# Mutating a helical minibinder against a DUF6794 protein

The target is a DUF6794 domain-containing protein from Bacteroidota. Its site spans helices, loops and strands, mixing aromatic side chains with charged ones.

Target sequence: MRTVITTIFTTIFLITFQFTFGQKVNDKIEKVKLDTIDGVYIPRDLEDCFVQIDKMLNDSLKIEFKKISEEEFTGKTHFGLGIWMRNNWSLWGGSRLSKYFNDKEIYHPDDMSGIILTSYHRKLTNKNIDLESQISYYKAYWKVAEEPKKKDYPKGVKKIEFNSKQHYTLKEKGLPGLLHIQSNSKNEKTWIYDFHFGWKLIDKIELEKLNKTTYENREEIIRKIYNKK

Starting 90-residue minibinder: MDFEELLEIAFRLVAGLDSSDEDDEDDDEEERYVYEMVKELIKDVDDEELREEFLRQLKESYERFENTGDKKGFREVLRFIVKYLWRLKR

A model of the two together, with the target as the first chain:
Amino acid sequence: MRTVITTIFTTIFLITFQFTFGQKVNDKIEKVKLDTIDGVYIPRDLEDCFVQIDKMLNDSLKIEFKKISEEEFTGKTHFGLGIWMRNNWSLWGGSRLSKYFNDKEIYHPDDMSGIILTSYHRKLTNKNIDLESQISYYKAYWKVAEEPKKKDYPKGVKKIEFNSKQHYTLKEKGLPGLLHIQSNSKNEKTWIYDFHFGWKLIDKIELEKLNKTTYENREEIIRKIYNKK
Amino acid sequence: MDFEELLEIAFRLVAGLDSSDEDDEDDDEEERYVYEMVKELIKDVDDEELREEFLRQLKESYERFENTGDKKGFREVLRFIVKYLWRLKR
Repeated sequence: MRTVITTIFTTIFLITFQFTFGQKVNDKIEKVKLDTIDGVYIPRDLEDCFVQIDKMLNDSLKIEFKKISEEEFTGKTHFGLGIWMRNNWSLWGGSRLSKYFNDKEIYHPDDMSGIILTSYHRKLTNKNIDLESQISYYKAYWKVAEEPKKKDYPKGVKKIEFNSKQHYTLKEKGLPGLLHIQSNSKNEKTWIYDFHFGWKLIDKIELEKLNKTTYENREEIIRKIYNKK
Repeated sequence: MDFEELLEIAFRLVAGLDSSDEDDEDDDEEERYVYEMVKELIKDVDDEELREEFLRQLKESYERFENTGDKKGFREVLRFIVKYLWRLKR
């Protein structure tokens, strides 16, 4: 009697363990395909986000939102509706909506909700969504501070170390800029790298001009060095 | 120091925090410095309601960082506010 009872409990325990483990693996794999997570509908794409936000907002709120700028709307909603979207649409944990953005090279939930909110306000105000420009902005934000990978180095160059950096703004577009300057002071030539303008080998005169820039003239001087208008 | 100079410094410091994932945990001085800089930057936000919300979020996240060690949460708030202010430049 005890041996039979022990065998039954052991068998039940093993079956329960395997079922629980299999369910966790399936839940993870299926999460990016689910229509609903924790009782909340998950939009499949940006247009579906607009449908869901439209259902969440009454007409009075939409009228008020049309009266404020895009920047005010995104700033004011980031810590309210934005938090709700990031949490309930599982942008942190993964969902079909986060996959939609990942396929567009947008990986941070703040940037996903930023695109959704910016685009929704543009829809409310009958402006072009301009999704590609929005993606370019966030990609530039994450890429500007990165050093180039070795595979992107100029042909015949082995290793470049950067220890000097100059922040600037592409003022016309409002994009962040960061110029990386090679640390080797013994060469007559110096490599510089900029995400927007690429690689350039500069002489000592050009380097001295860079070292003398101010915040006001930095973009202008960088453009002149790269021969850009 | 004017707004654009302060914003440039804050942007560089916040980017440095993000790119140094394996930071030395013994020194929180950089986080405190960036906190004070961003608090000054927020003062230039014209909209009073937005300015108060940003200050509240910044203070709340910094206190949580100090009390619980939530560096990621604090850095998320810093990053957004600096990105937001950067987009406002004309």

All structures and outcomes here are computed predictions that no experiment has verified. Each design mutates the current lead, meaning the best binder so far.

## Design 1: E5D, D47V and L50E

Binder E5 grazes target Y215, loop residue D47 forms a salt bridge with target K76, and L50 in helix 3 rests against target G75 and K76. Predicted affinity decreases sharply, and the model finds no reliable binding pose. Losing the salt bridge or putting charge into a packed position could be responsible, but the mutations are not separated.

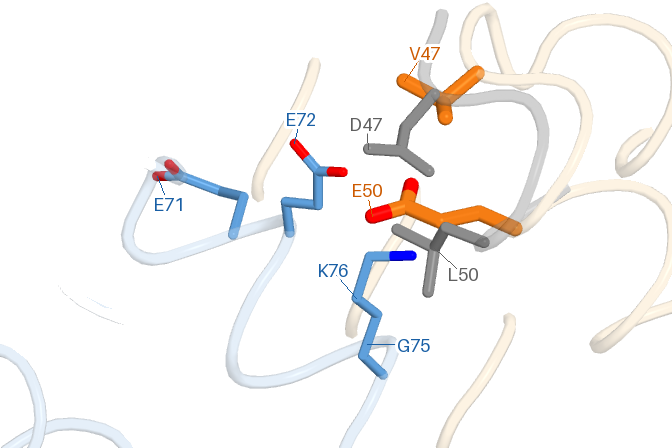
L50E and D47V near target E71, E72, G75 and K76, with old side chains gray, new ones orange and target residues blue. The close-ups each come from a single predicted structure, whose polar contacts are dashed; a bond that most other predictions lack is treated as absent in the text.

## Design 2: L50F

The leucine against target G75 and K76 becomes phenylalanine. This design is predicted to bind far worse and cannot be placed with confidence. Since both side chains are hydrophobic, shape probably matters: a rigid ring may not fit so close to the target helix.

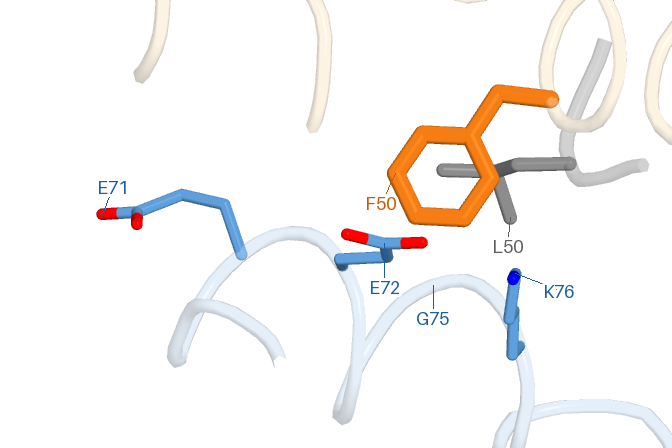
L50F beside target E71, E72, G75 and K76.

## Design 3: F11H

F11 in binder helix 1 lies against target Y141. With histidine there, predicted affinity increases greatly, making this the current lead. The binder shifts, and H11 meets target H167 and L178. Binder E4 gains a salt bridge to target R218, while binder V14 reaches target Y141 and W142. The benefit may come from this repositioning more than from histidine itself.

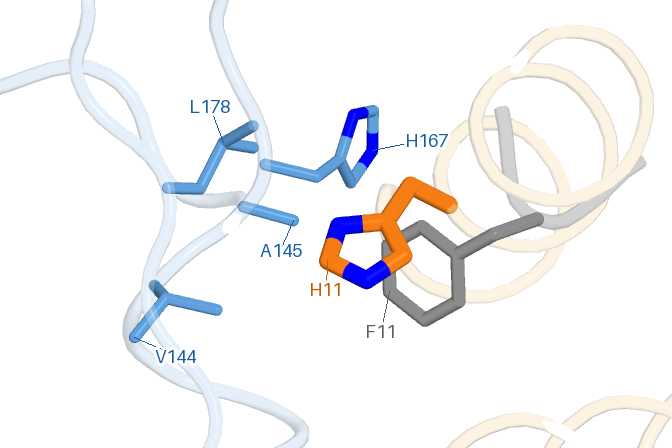
F11H near target V144, A145, H167 and L178, with the old binder overlaid on the new pose.

## Design 4: R12N

R12, also in binder helix 1, has no consistent target partner. The asparagine variant is predicted to bind worse. N12 only brushes target K165 and H167, binder L7 and V14 lose their packing against target H167 and Y141 respectively, and target R218 switches from binder E4 to E8. Helix 1 seems less well seated.

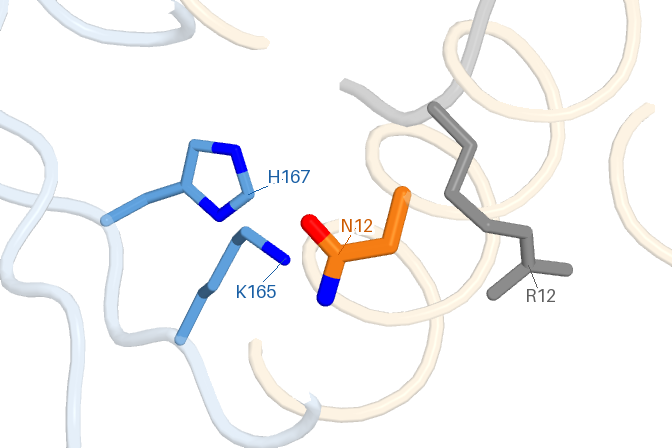
R12N beside target K165 and H167.

## Design 5: E48I, E49D and L50Y

In binder helix 3, E48 makes no lasting contact, E49 skims target K76, and L50 sits on target G75 and K76. A large decrease in predicted affinity follows, with no dependable pose. Tyrosine may be too bulky, as suspected for phenylalanine, though the other mutations could contribute.

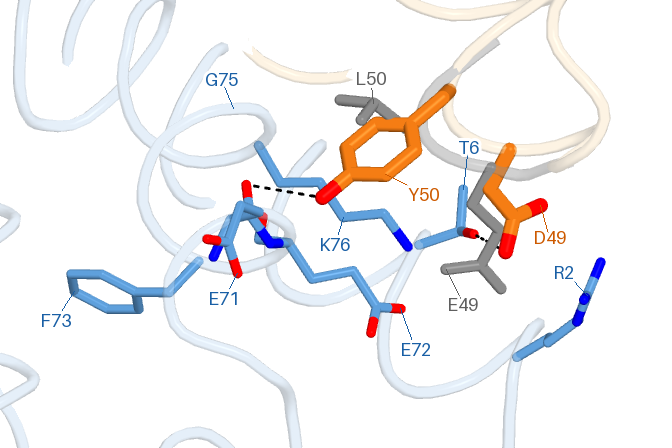
L50Y and E49D near target E71, E72, F73, G75 and K76.

## Design 6: W86Y

W86 in binder helix 4 contacts target Y141 and P176 and hydrogen-bonds to target Y215. Predicted affinity decreases with tyrosine. Y86 instead bonds to the backbone of target Y168, which apparently does not make up for the larger ring's contacts in this pose.

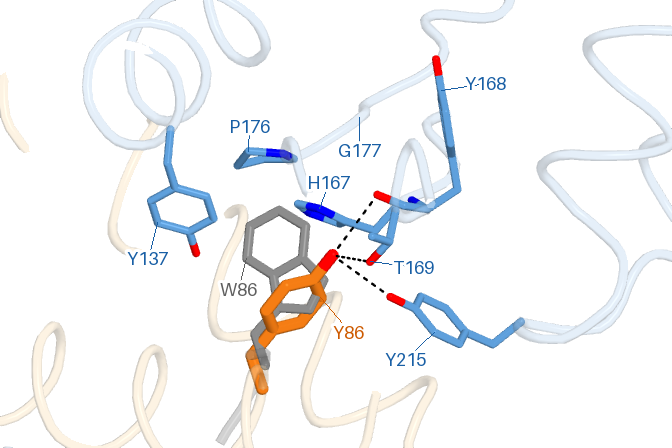
W86Y among target residues including Y168, P176 and Y215.

## Design 7: K83R

Binder K83, in helix 4, pairs with target D111 and leans on Y141. The arginine version is predicted to bind better and becomes the current lead, retaining F11H. R83 keeps both contacts and adds target Y137 and Y138, plausibly because its flat, charged end suits aromatic surroundings. The pose shifts, bringing binder R12 onto target H167 while binder E4, L7 and V14 lose contacts.

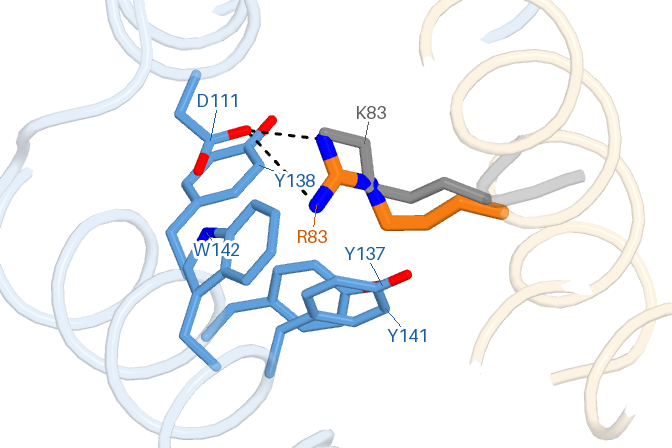
K83R with target D111, Y137, Y138, Y141 and W142.

## Design 8: H11F, R12N and K89R

Binder H11 now only grazes target Y141, R12 touches target H167, and K89 in helix 4 has no regular partner. Predicted affinity increases, and all three mutations enter the current lead.

The restored F11 nestles against target T169, G174, L175 and P176. Binder N12 contacts target H167 and Y168 and hydrogen-bonds to T169, while binder R89 remains unengaged. Phenylalanine and asparagine each fared worse at these positions earlier, so their value probably depends on each other or on R83. No single mutation can take the credit.

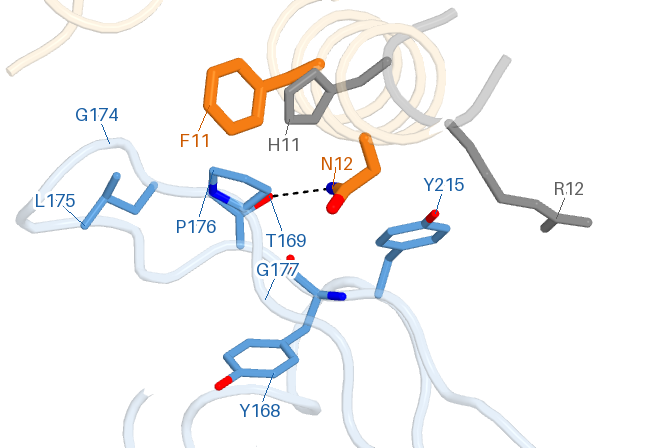
R12N and H11F near target Y168, T169, G174, L175 and P176.

## Design 9: E8A

Binder E8, in helix 1, lies along target T169 and Y215. Trimming it to alanine leaves predicted affinity about the same, so the current lead stays. A8 still touches Y215. Binder F11 and N12 lose some contacts, perhaps offset as binder E4 and E5 reach target Y215 and E4 bonds to T169.

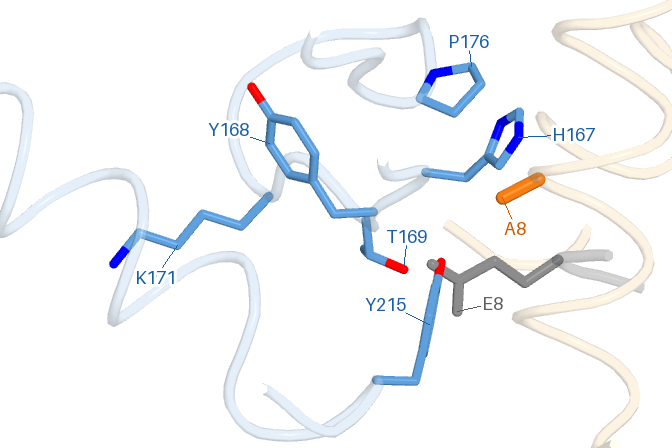
E8A near target H167, T169 and Y215.

## Design 10: D47Y

Binder D47 forms its salt bridge with target K76 close to the like-charged target E72. With tyrosine, the design is predicted to bind far worse. Y47 makes only glancing contact with target I68, E72 and K76, and the pose shifts, taking binder F11 off target T169 and G174. The salt bridge likely outweighs any repulsion from E72, although added bulk may also hurt.

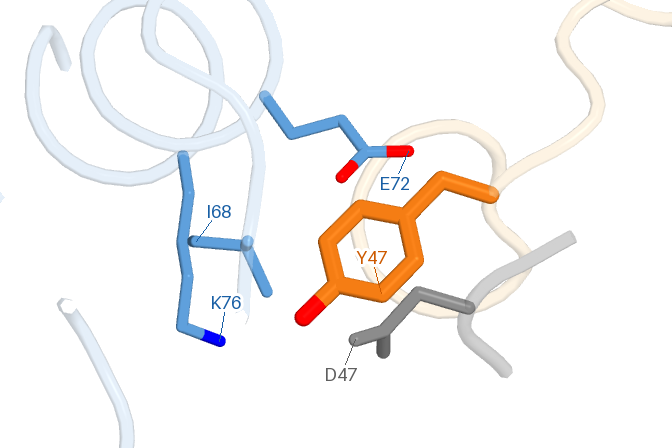
D47Y beside target I68, E72 and K76.

## Design 11: L88F

L88, near the end of binder helix 4, rests on target E71. Predicted affinity is essentially unchanged, and the mutation is not kept. F88 also reaches target E70, and binder E49 and R87 gain salt bridges to target K76 and E70 respectively. These additions do not explain the flat result.

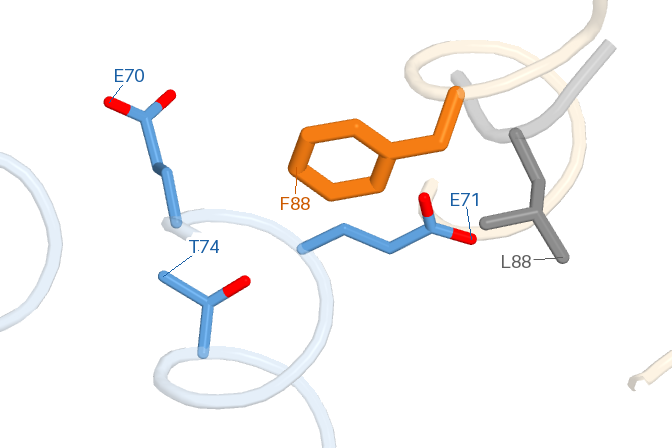
L88F beside target E70, E71 and T74.

## Design 12: W86Y

In the current lead, W86 contacts target T169, K171 and G174. The tyrosine variant is predicted to bind about equally well and is not adopted. Y86 retains target T169 and G174. Unlike in design 6, tryptophan has no hydrogen bond to lose, which may explain the tolerance.

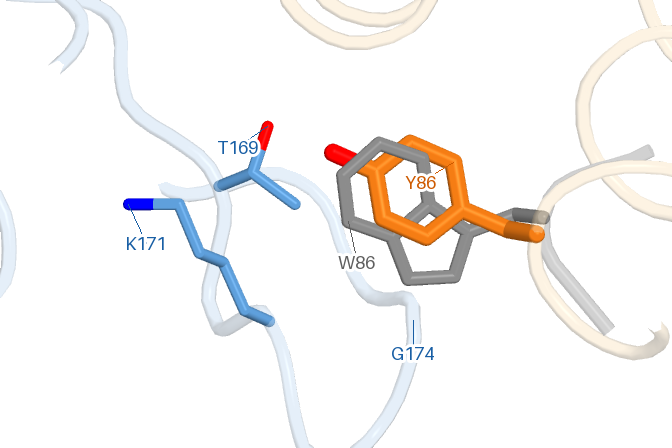
W86Y beside target T169, K171 and G174.

## Design 13: Q57E

Q57 in binder helix 3 lies against target F79. Predicted affinity holds steady, and glutamine stays. E57 makes the same contact, suggesting that the shared shape matters more here than charge.

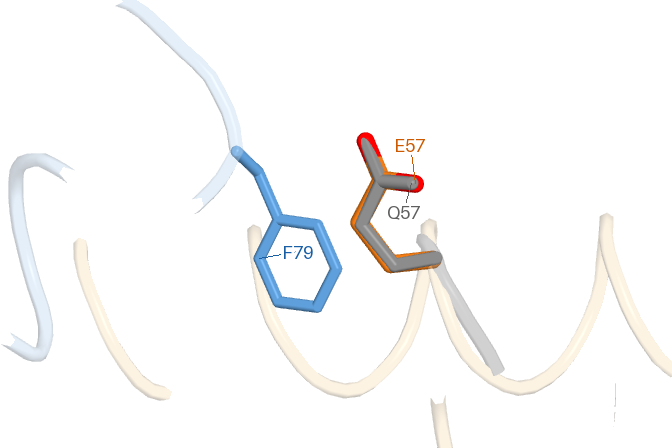
Q57E against target F79.

## Design 14: E8A, I9H and E76R

Binder E8 touches target T169 and Y215, and binder I9 also touches Y215. In helix 4, E76 contacts target W92 and hydrogen-bonds to H108, near the like-charged D110. Together the mutations make little difference to predicted affinity and are not carried forward.

A8 makes a backbone hydrogen bond with target T169, and H9 stays on Y215. Binder R76 gains a salt bridge to target D110, but loses the H108 hydrogen bond and approaches the target's positive R86. Gains and losses may cancel.

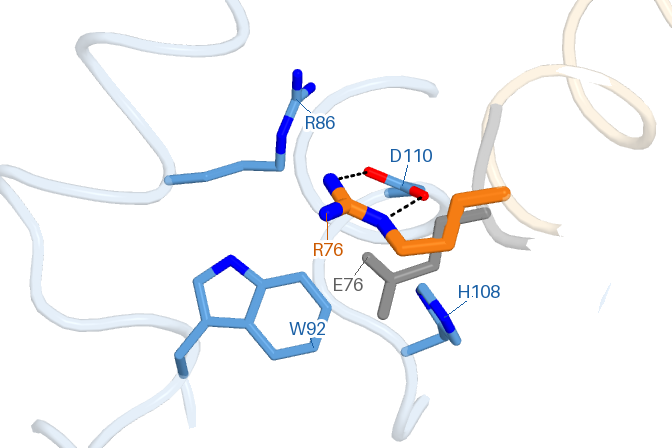
E76R among target R86, W92, H108 and D110.

## Design 15: W86D

Binder W86, against target T169, K171 and G174, becomes a small, acidic aspartate. The design is predicted to bind about as well as the current lead, which stands. D86 hydrogen-bonds to target H167, and a shifted pose puts binder F11 on target Y141 and H167. This region seems to accept alternative arrangements.

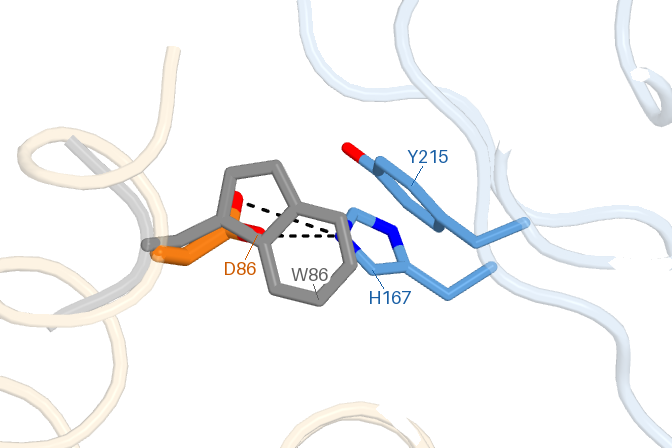
W86D near target H167 and Y215, with the old binder overlaid on the new pose.

## The final design: R12N, K83R and K89R

Design 8 is best overall. Its interface is confidently modelled, and it is predicted to bind far better than the start.

Final sequence: MDFEELLEIAFNLVAGLDSSDEDDEDDDEEERYVYEMVKELIKDVDDEELREEFLRQLKESYERFENTGDKKGFREVLRFIVRYLWRLRR

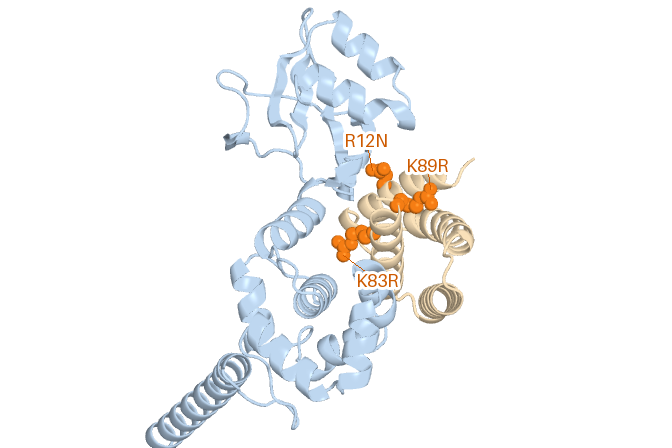
The final complex, with the target pale blue, the binder pale orange and side chains differing from the start as orange spheres.

## What this target wants from a binder

The predictions favor leucine at binder position 50 against target G75 and K76, aspartate at 47 to pair with K76, and arginine at 83 amid target D111, Y137, Y138 and Y141. Hydrophobic binder residues F54, V77 and F80 cover target F79, though their importance is untested.

Alongside R83 and R89, the model favors binder F11 and N12 together around target T169, but preferences at positions 11, 12 and 86 appear to depend on pose. In the final design, binder positions 8, 57, 86 and 88 tolerate the substitutions tried. The clearest things to avoid for predicted affinity are aromatic rings at position 50 and trading the charge at 47 for tyrosine.